# Designing a minibinder for a Nannocystis monooxygenase

The target is an antibiotic biosynthesis monooxygenase from Nannocystis.

Target sequence: MADLDASRGRLHAVARAIRRSGASEPLAGQVSGRATLIRVMYWWQVKPGREEAFAAAWGEITRWMRAHAPGACGSLLVRSADDPHEFVGVARWTSRAAWEAYQASDPHAAELLAHTQVMRATSERSRPPAFFEEVSDLTLRGEGEQADGD

Starting binder: MTKEEKRKEYRKIAVSGVVRAINLGGRDDKFDEFKKAEKNGDDETMEKIAKKYEKAKKKWLKERQ

Computed backbone of the complex, before any changes:
Amino acid sequence: MADLDASRGRLHAVARAIRRSGASEPLAGQVSGRATLIRVMYWWQVKPGREEAFAAAWGEITRWMRAHAPGACGSLLVRSADDPHEFVGVARWTSRAAWEAYQASDPHAAELLAHTQVMRATSERSRPPAFFEEVSDLTLRGEGEQADGD
Amino acid sequence: MTKEEKRKEYRKIAVSGVVRAINLGGRDDKFDEFKKAEKNGDDETMEKIAKKYEKAKKKWLKERQ
Repeated sequence: MADLDASRGRLHAVARAIRRSGASEPLAGQVSGRATLIRVMYWWQVKPGREEAFAAAWGEITRWMRAHAPGACGSLLVRSADDPHEFVGVARWTSRAAWEAYQASDPHAAELLAHTQVMRATSERSRPPAFFEEVSDLTLRGEGEQADGD
Repeated sequence: MTKEEKRKEYRKIAVSGVVRAINLGGRDDKFDEFKKAEKNGDDETMEKIAKKYEKAKKKWLKERQ
């Protein structure tokens, strides 16, 4: 069928001297428009036999950040299937600036010290964090946000 | 600032420093020495290490700019 409404075509002819901004549509992005989320990846080599202690300390720190660090959107921790002592953290942040502001701040450091010392004692080395723009996340997301709430 | 107030400030800086170092995925070999200095009342070493943590923070911030 046509295509464009004939009256829209004629309206453009009248307003042609002016770029027709009135033909612009609200974008679907305005409904969901957000800056690109960031993933920050961390690598840890954990001492043999200390993996549970490491993960527990990492979890306490991560729960604290999710609750209190502006822009923190949680994280996950995975263990390499090929090197059982290698762990990778994959954090999600609203922006790189938010992550940098958190690292530059001195928030509640005393509350995190004990867990930080466990991470120091249980891991032997890591790499600098690496940053990625989140292009897509098709994982299941809603279980904790629904009746589970908890 | 009193001696006690200075010691509290050094500890605040060092605690923040070790937490940041671990968050950034780095190693930290300064906090054990800091704790030993604190136990021994060695204010000069406490101050020296606190300044090292502050310098590391400033360097990191500059590298991100």

Every structure and binding effect here is predicted by computation, not measured in a laboratory.

## Design 1: R20->H + L24->M + K57->N

The starting binder is the first baseline. Its R20 (helix 1) and K57 (helix 3) form salt bridges with target D106 and hydrogen bonds to the nearby backbone. Binder L24 touches target W99 and Q103. Should this be considered a predicted gain-of-binding variant?

Result: No, it loses a great deal. No reliable pose emerges. Removing both positive partners of D106 may be responsible, but the edits cannot be separated.

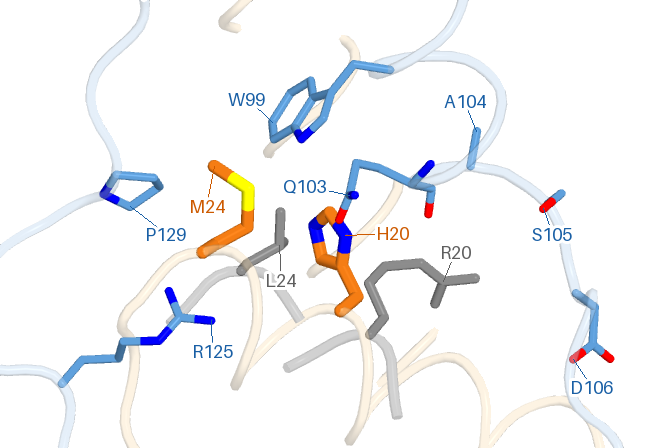
L24->M and R20->H near target W99, Q103 and D106, with old side chains gray, new ones orange and target residues blue. Only one of the repeated predictions is pictured each time, with dashes for its possible hydrogen bonds; the text follows the consensus of the predictions, so the two can differ.

## Design 2: N23->I

Binder N23, in helix 1, rests against target Q103. Is N23->I predicted to be affinity-enhancing, affinity-reducing or neutral?

Result: Affinity-reducing. I23 touches target M65, Y102 and Q103, and its backbone hydrogen-bonds to Y42. These added contacts do not explain the loss.

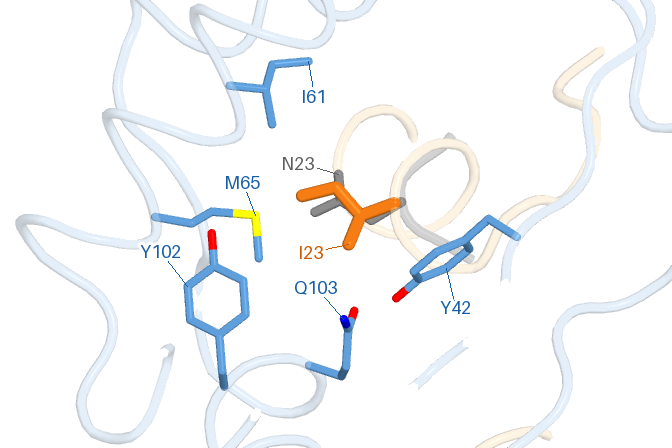
N23->I among target Y42, M65, Y102 and Q103.

## Design 3: K35->L

Binder K35, in helix 2, hydrogen-bonds to target Q117. Is K35->L bad news for predicted binding?

Result: No, good news: binding rises, and this becomes the baseline. L35 only grazes Q117, while binder K12 and V15 gain contact with target H108. The lysine's hydrogen bond seems dispensable, and the benefit may be indirect.

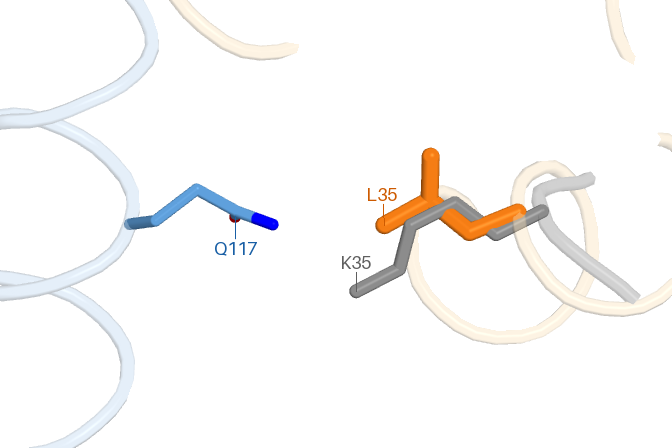
K35->L beside target Q117.

## Design 4: R20->K + I22->V + L24->K

In helix 1, binder R20 bonds to target Q103 and D106, I22 touches T116 and R120, and L24 touches W99 and Q103. Is predicted binding stronger or weaker?

Result: Much weaker. The complex cannot be modelled reliably. Lysine keeps arginine's charge but offers fewer hydrogen bonds, and the other edits reduce nonpolar surface; any could contribute.

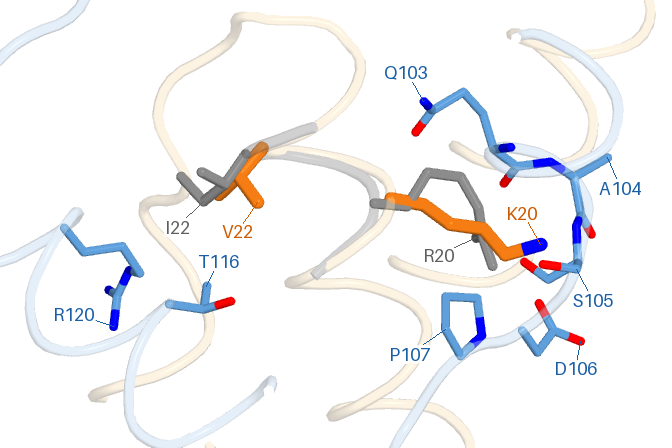
I22->V and R20->K laid onto the baseline's pose, near target Q103, D106, T116 and R120.

## Design 5: V19->T + W60->K + R64->Q

Binder V19 (helix 1) touches target L112. In helix 3, W60 covers target W99, E100, Q103 and A104, and R64 pairs with E100. Does this variant gain predicted binding?

Result: No, it loses heavily, with no dependable pose. Giving up tryptophan's broad face is a plausible cause, though untested alone.

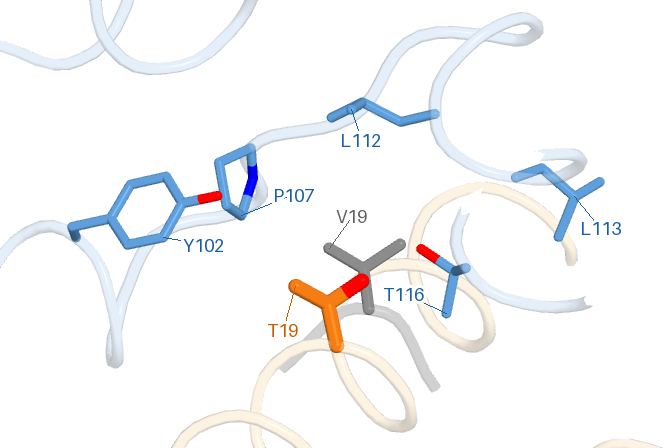
V19->T near target L112, L113 and T116.

## Design 6: N23->Q

In the baseline, binder N23 hydrogen-bonds to target Q103. Classify the predicted effect of N23->Q: affinity-enhancing, affinity-reducing or neutral.

Result: Neutral, so the baseline stays. The longer amide keeps that bond and adds one to target Y102, but the binder loses its H108 contacts. Gains and losses may cancel.

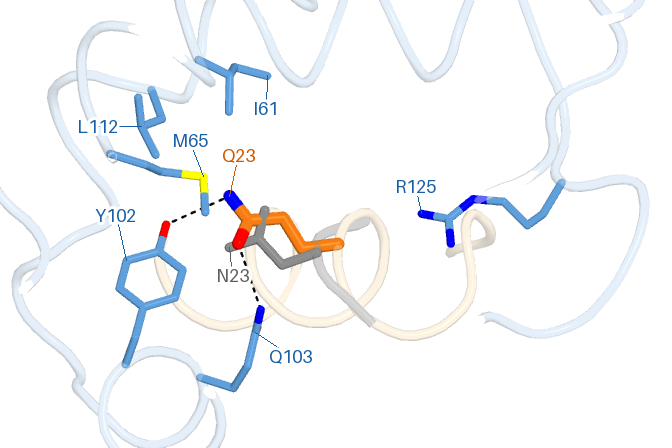
N23->Q near target Y102, Q103 and R125.

## Design 7: S16->H + G26->Q + K57->R

Binder S16 (helix 1) sits against target D106, loop residue G26 brushes R125, and K57 bonds to A104 and D106. Do these edits spell trouble for predicted binding?

Result: Yes, binding suffers badly, and no convincing pose is found. Each replacement is larger, so crowding is possible, and losing glycine may strain the loop.

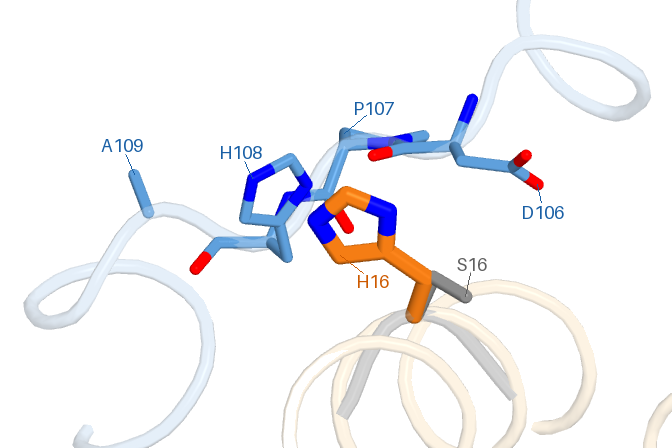
S16->H laid onto the baseline's pose, near target D106, P107, H108 and A109.

## Design 8: I22->F

Binder I22, in helix 1, lies against target T116 and R120. Pick the word for predicted binding after I22->F: stronger or weaker?

Result: Stronger, making this the baseline. F22 keeps both contacts and reaches target M119, while its backbone hydrogen-bonds to R125. The ring probably fills this site better, outweighing a lost salt bridge between binder D32 and target R120.

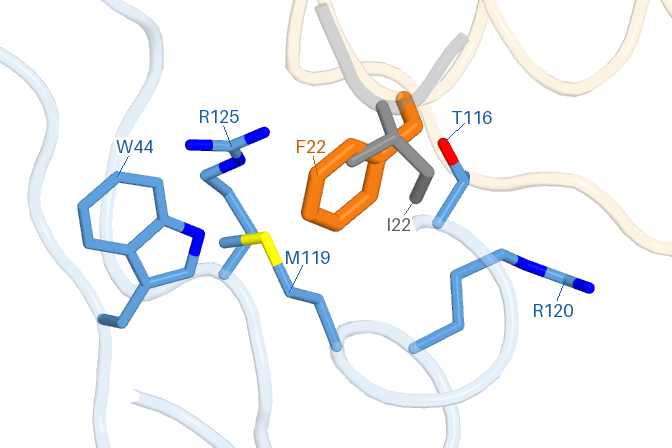
I22->F among target T116, M119, R120 and R125.

## Design 9: V18->F + N23->W + R27->F

In helix 1, binder V18 touches target R120 and N23 bonds to Q103. Loop residue R27 has no lasting target contact. Does the prediction make this a gain-of-binding variant?

Result: Yes, it gains, and all three edits join the baseline. F18 spreads over target L113, T116, Q117 and R120. W23 reaches Y42, W44, I61 and M119, and F27 lies along R120 and S123 through S126. The rings likely bury more surface, though none can be credited individually.

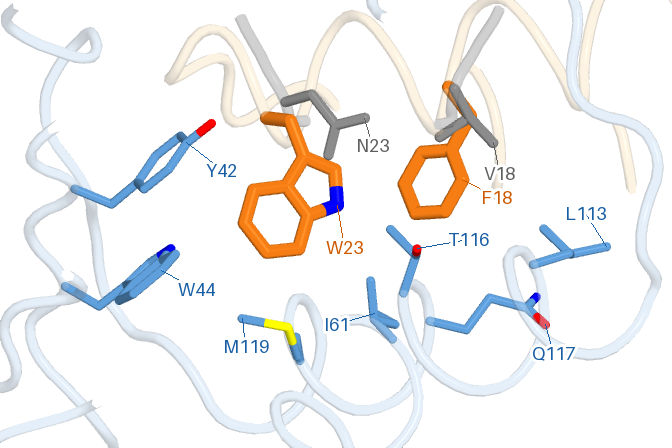
N23->W and V18->F near target Y42, W44, I61, L113, T116 and M119.

## Design 10: R20->Q + F22->L + W60->R

Binder R20 bonds to target Q103, S105 and D106. F22 now touches W44, T116, M119 and R120, and W60 covers W99, E100, Q103 and A104. Is the expected effect affinity-enhancing, affinity-reducing or neutral?

Result: Strongly affinity-reducing. Binder Q20 only skims Q103, L22 misses W44, and R60 finds no stable partner. The damage may be shared among all three sites.

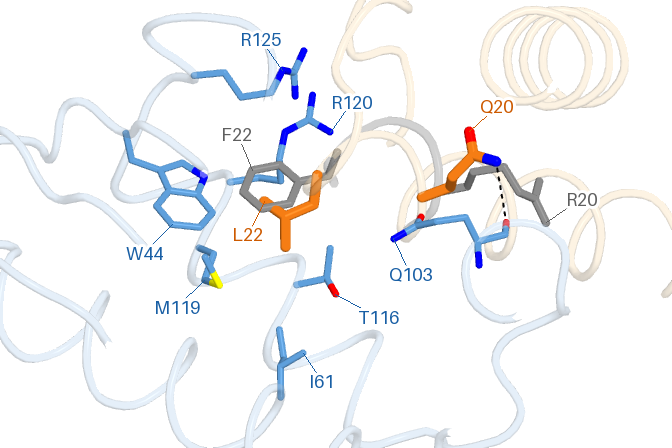
F22->L and R20->Q near target W44, Q103, T116, M119 and R120.

## Design 11: K57->H

Binder K57, in helix 3, forms a salt bridge with target D106 and hydrogen-bonds to the A104 backbone. Is K57->H bad news for modelled binding?

Result: No, it is neutral news, and the baseline stands. H57 keeps the hydrogen bond but drops the salt bridge, which may be expendable while binder R20 still pairs with D106.

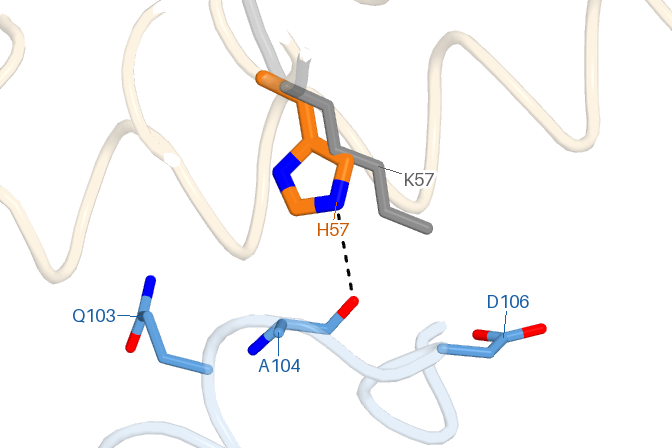
K57->H near target Q103, A104 and D106.

## Design 12: F31->E

Binder F31, in helix 2, rests on target L113. Does F31->E leave predicted binding stronger or weaker?

Result: Much weaker. E31 gains a hydrogen bond to target Q117 and a salt bridge with R120, but leaves L113, and binder F18 loses T116, Q117 and R120. F31 probably supports nonpolar packing that the new polar bonds cannot replace.

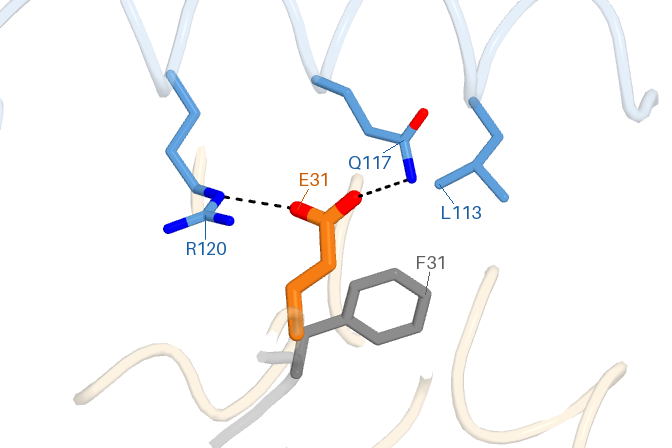
F31->E near target L113, Q117 and R120.

## Design 13: R64->E

Binder R64, at the end of helix 3, forms a salt bridge with target E100. Should R64->E count as a computed gain in binding?

Result: No, binding is neutral, and R64 stays. E64 pairs with target R96 but sits near the like-charged E100. Either charge apparently finds both a partner and a repelling neighbor here.

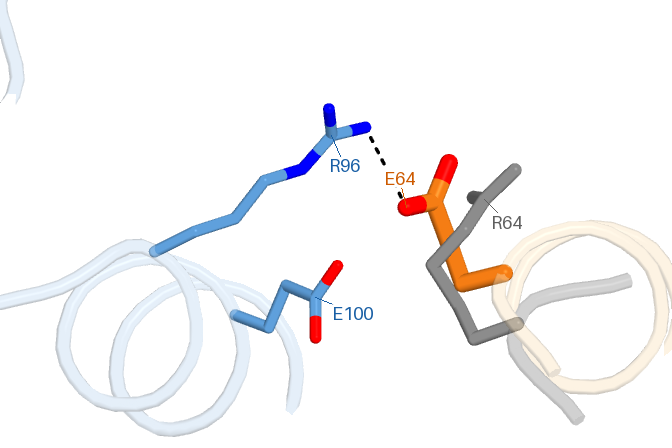
R64->E near target R96 and E100.

## Design 14: F27->Y

Binder loop residue F27 lies along target R120 and S123 through S126. Classify F27->Y by predicted affinity: enhancing, reducing or neutral.

Result: Neutral, so F27 remains. Y27 keeps those contacts and hydrogen-bonds to target S123, while binder F22 loses W44. The shared ring likely matters more than the hydroxyl.

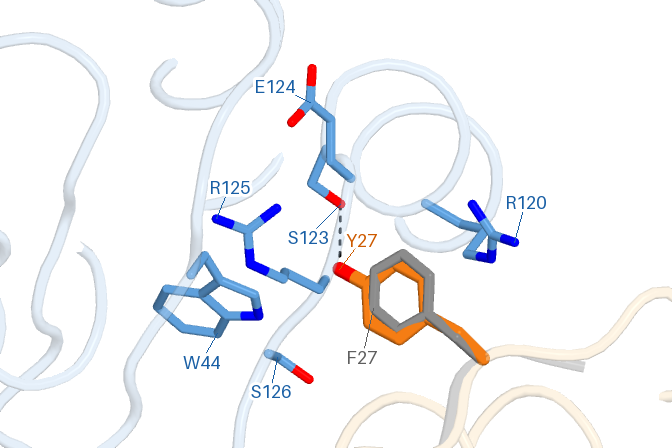
F27->Y along target R120 and S123 through S126.

## Design 15: K12->R + R20->K + F22->Y

In helix 1, binder K12 touches target H108, R20 bonds to Q103, S105 and D106, and F22 touches W44, T116, M119 and R120. Will predicted binding suffer?

Result: Yes, severely. Binder R12 pairs with D106, but K20 loses that salt bridge and the Q103 hydrogen bond. Y22 hydrogen-bonds to target W44, M119 and S123, while binder F27 loses S123 and E124. Losing arginine or disturbing the ring packing could each be responsible.

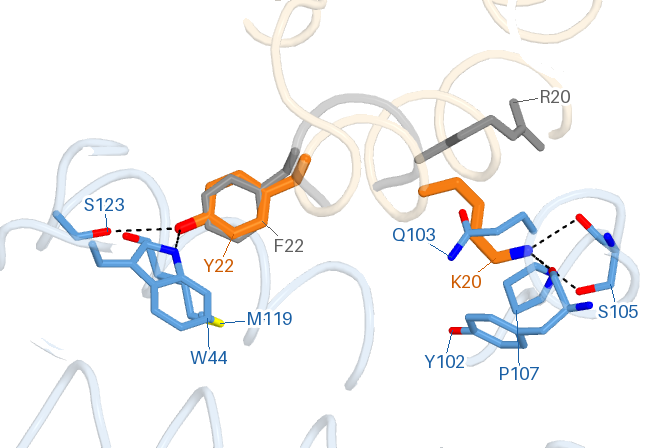
F22->Y and R20->K near target W44, Q103, S105, M119 and S123.

## Design 16: L61->M

Binder L61, in helix 3, makes only glancing contact with target A104. Which describes predicted binding after L61->M: stronger or weaker?

Result: Neither; about equal, and the baseline holds. M61 has no persistent target contact, suggesting this position contributes little.

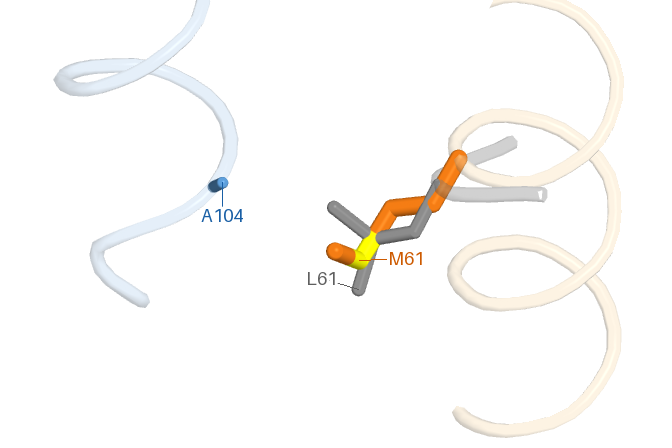
L61->M beside target A104.

## Design 17: R11->Y

Binder R11, in helix 1, just brushes target L113. Is R11->Y expected to be a gain-of-binding variant?

Result: No, binding is neutral, and R11 is kept. Y11 also only grazes L113. A ring presumably helps only where it has surface to cover.

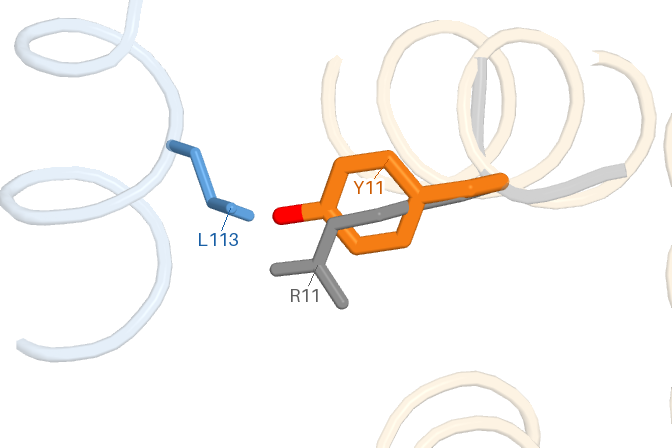
R11->Y beside target L113.

## Design 18: D28->V

Binder loop residue D28 now has only slight contact with target R120. Is D28->V affinity-enhancing, affinity-reducing or neutral in the prediction?

Result: Affinity-reducing. V28 makes no lasting contact, and neighboring F27 loses target S123 and S126. Aspartate often stabilizes turns, so it may hold the loop in a shape that positions F27.

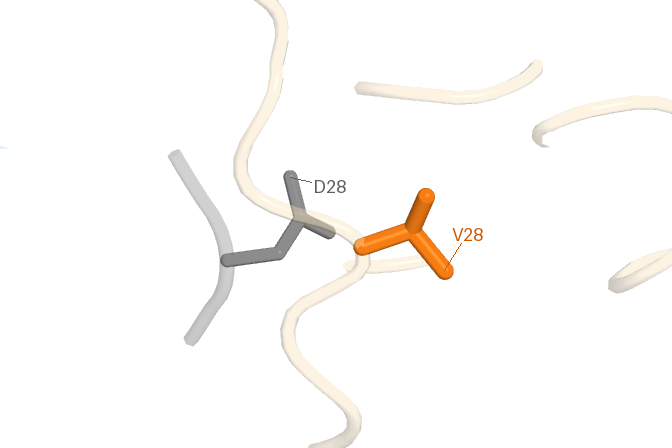
D28->V, with no target residue close enough to draw.

## Design 19: R11->M + K12->Y + R20->H

In helix 1, binder R11 grazes target L113, K12 touches H108, and R20 bonds to Q103, S105 and D106. Is this set bad news for predicted binding?

Result: Yes, binding drops sharply. Binder M11 has no regular partner, Y12 moves to D106, and H20 merely touches Q103. Losing R20's bonds is the likeliest cause, though it is not isolated.

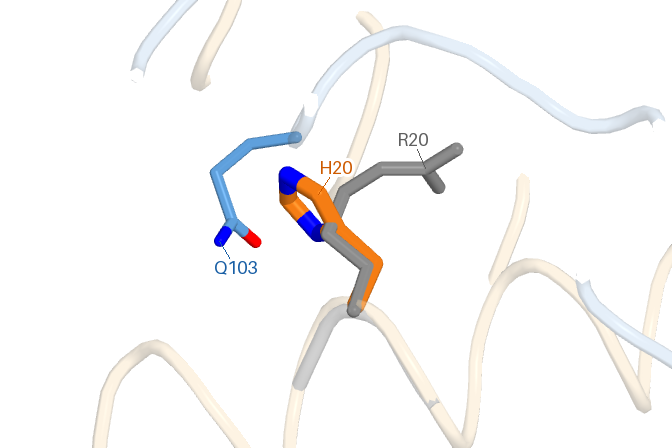
R20->H beside target Q103, with the old binder laid onto the new pose.

## The best design

Design 9 is the best overall, carrying V18->F + I22->F + N23->W + R27->F + K35->L. It has a confidently modelled interface and is predicted to bind far better than the starting binder.

Final binder: MTKEEKRKEYRKIAVSGFVRAFWLGGFDDKFDEFLKAEKNGDDETMEKIAKKYEKAKKKWLKERQ

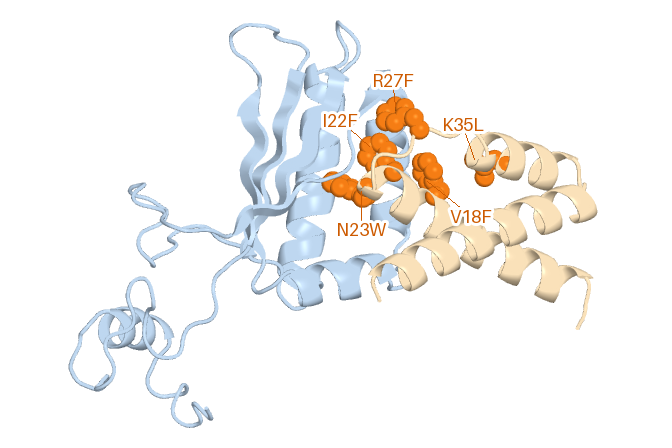
The final complex, with the target pale blue, the binder pale orange and side chains that differ from the start as orange spheres.

## What this target wants from a binder

The predictions favor a cluster of aromatic side chains. Binder F18 and F31 cover target L113, F22 lies against T116, M119 and R120, W23 reaches Y42, W44 and I61, and F27 or Y27 follows S123 through S126. Single edits support the rings at 22 and 31, while those at 18, 23 and 27 helped as a group.

They also favor keeping binder R20, which grips target D106 and the adjacent backbone, and W60, which covers the helix from W99 to A104. Every design replacing either fared far worse, although always with other edits present. Aspartate is preferred to valine at binder position 28, and leucine to lysine at 35. Binder positions 11, 57, 61 and 64 each tolerate the one substitution tried alone.

The predictions argue against isoleucine at binder position 23, glutamate at 31, and trading aromatic packing for extra hydrogen bonds or salt bridges.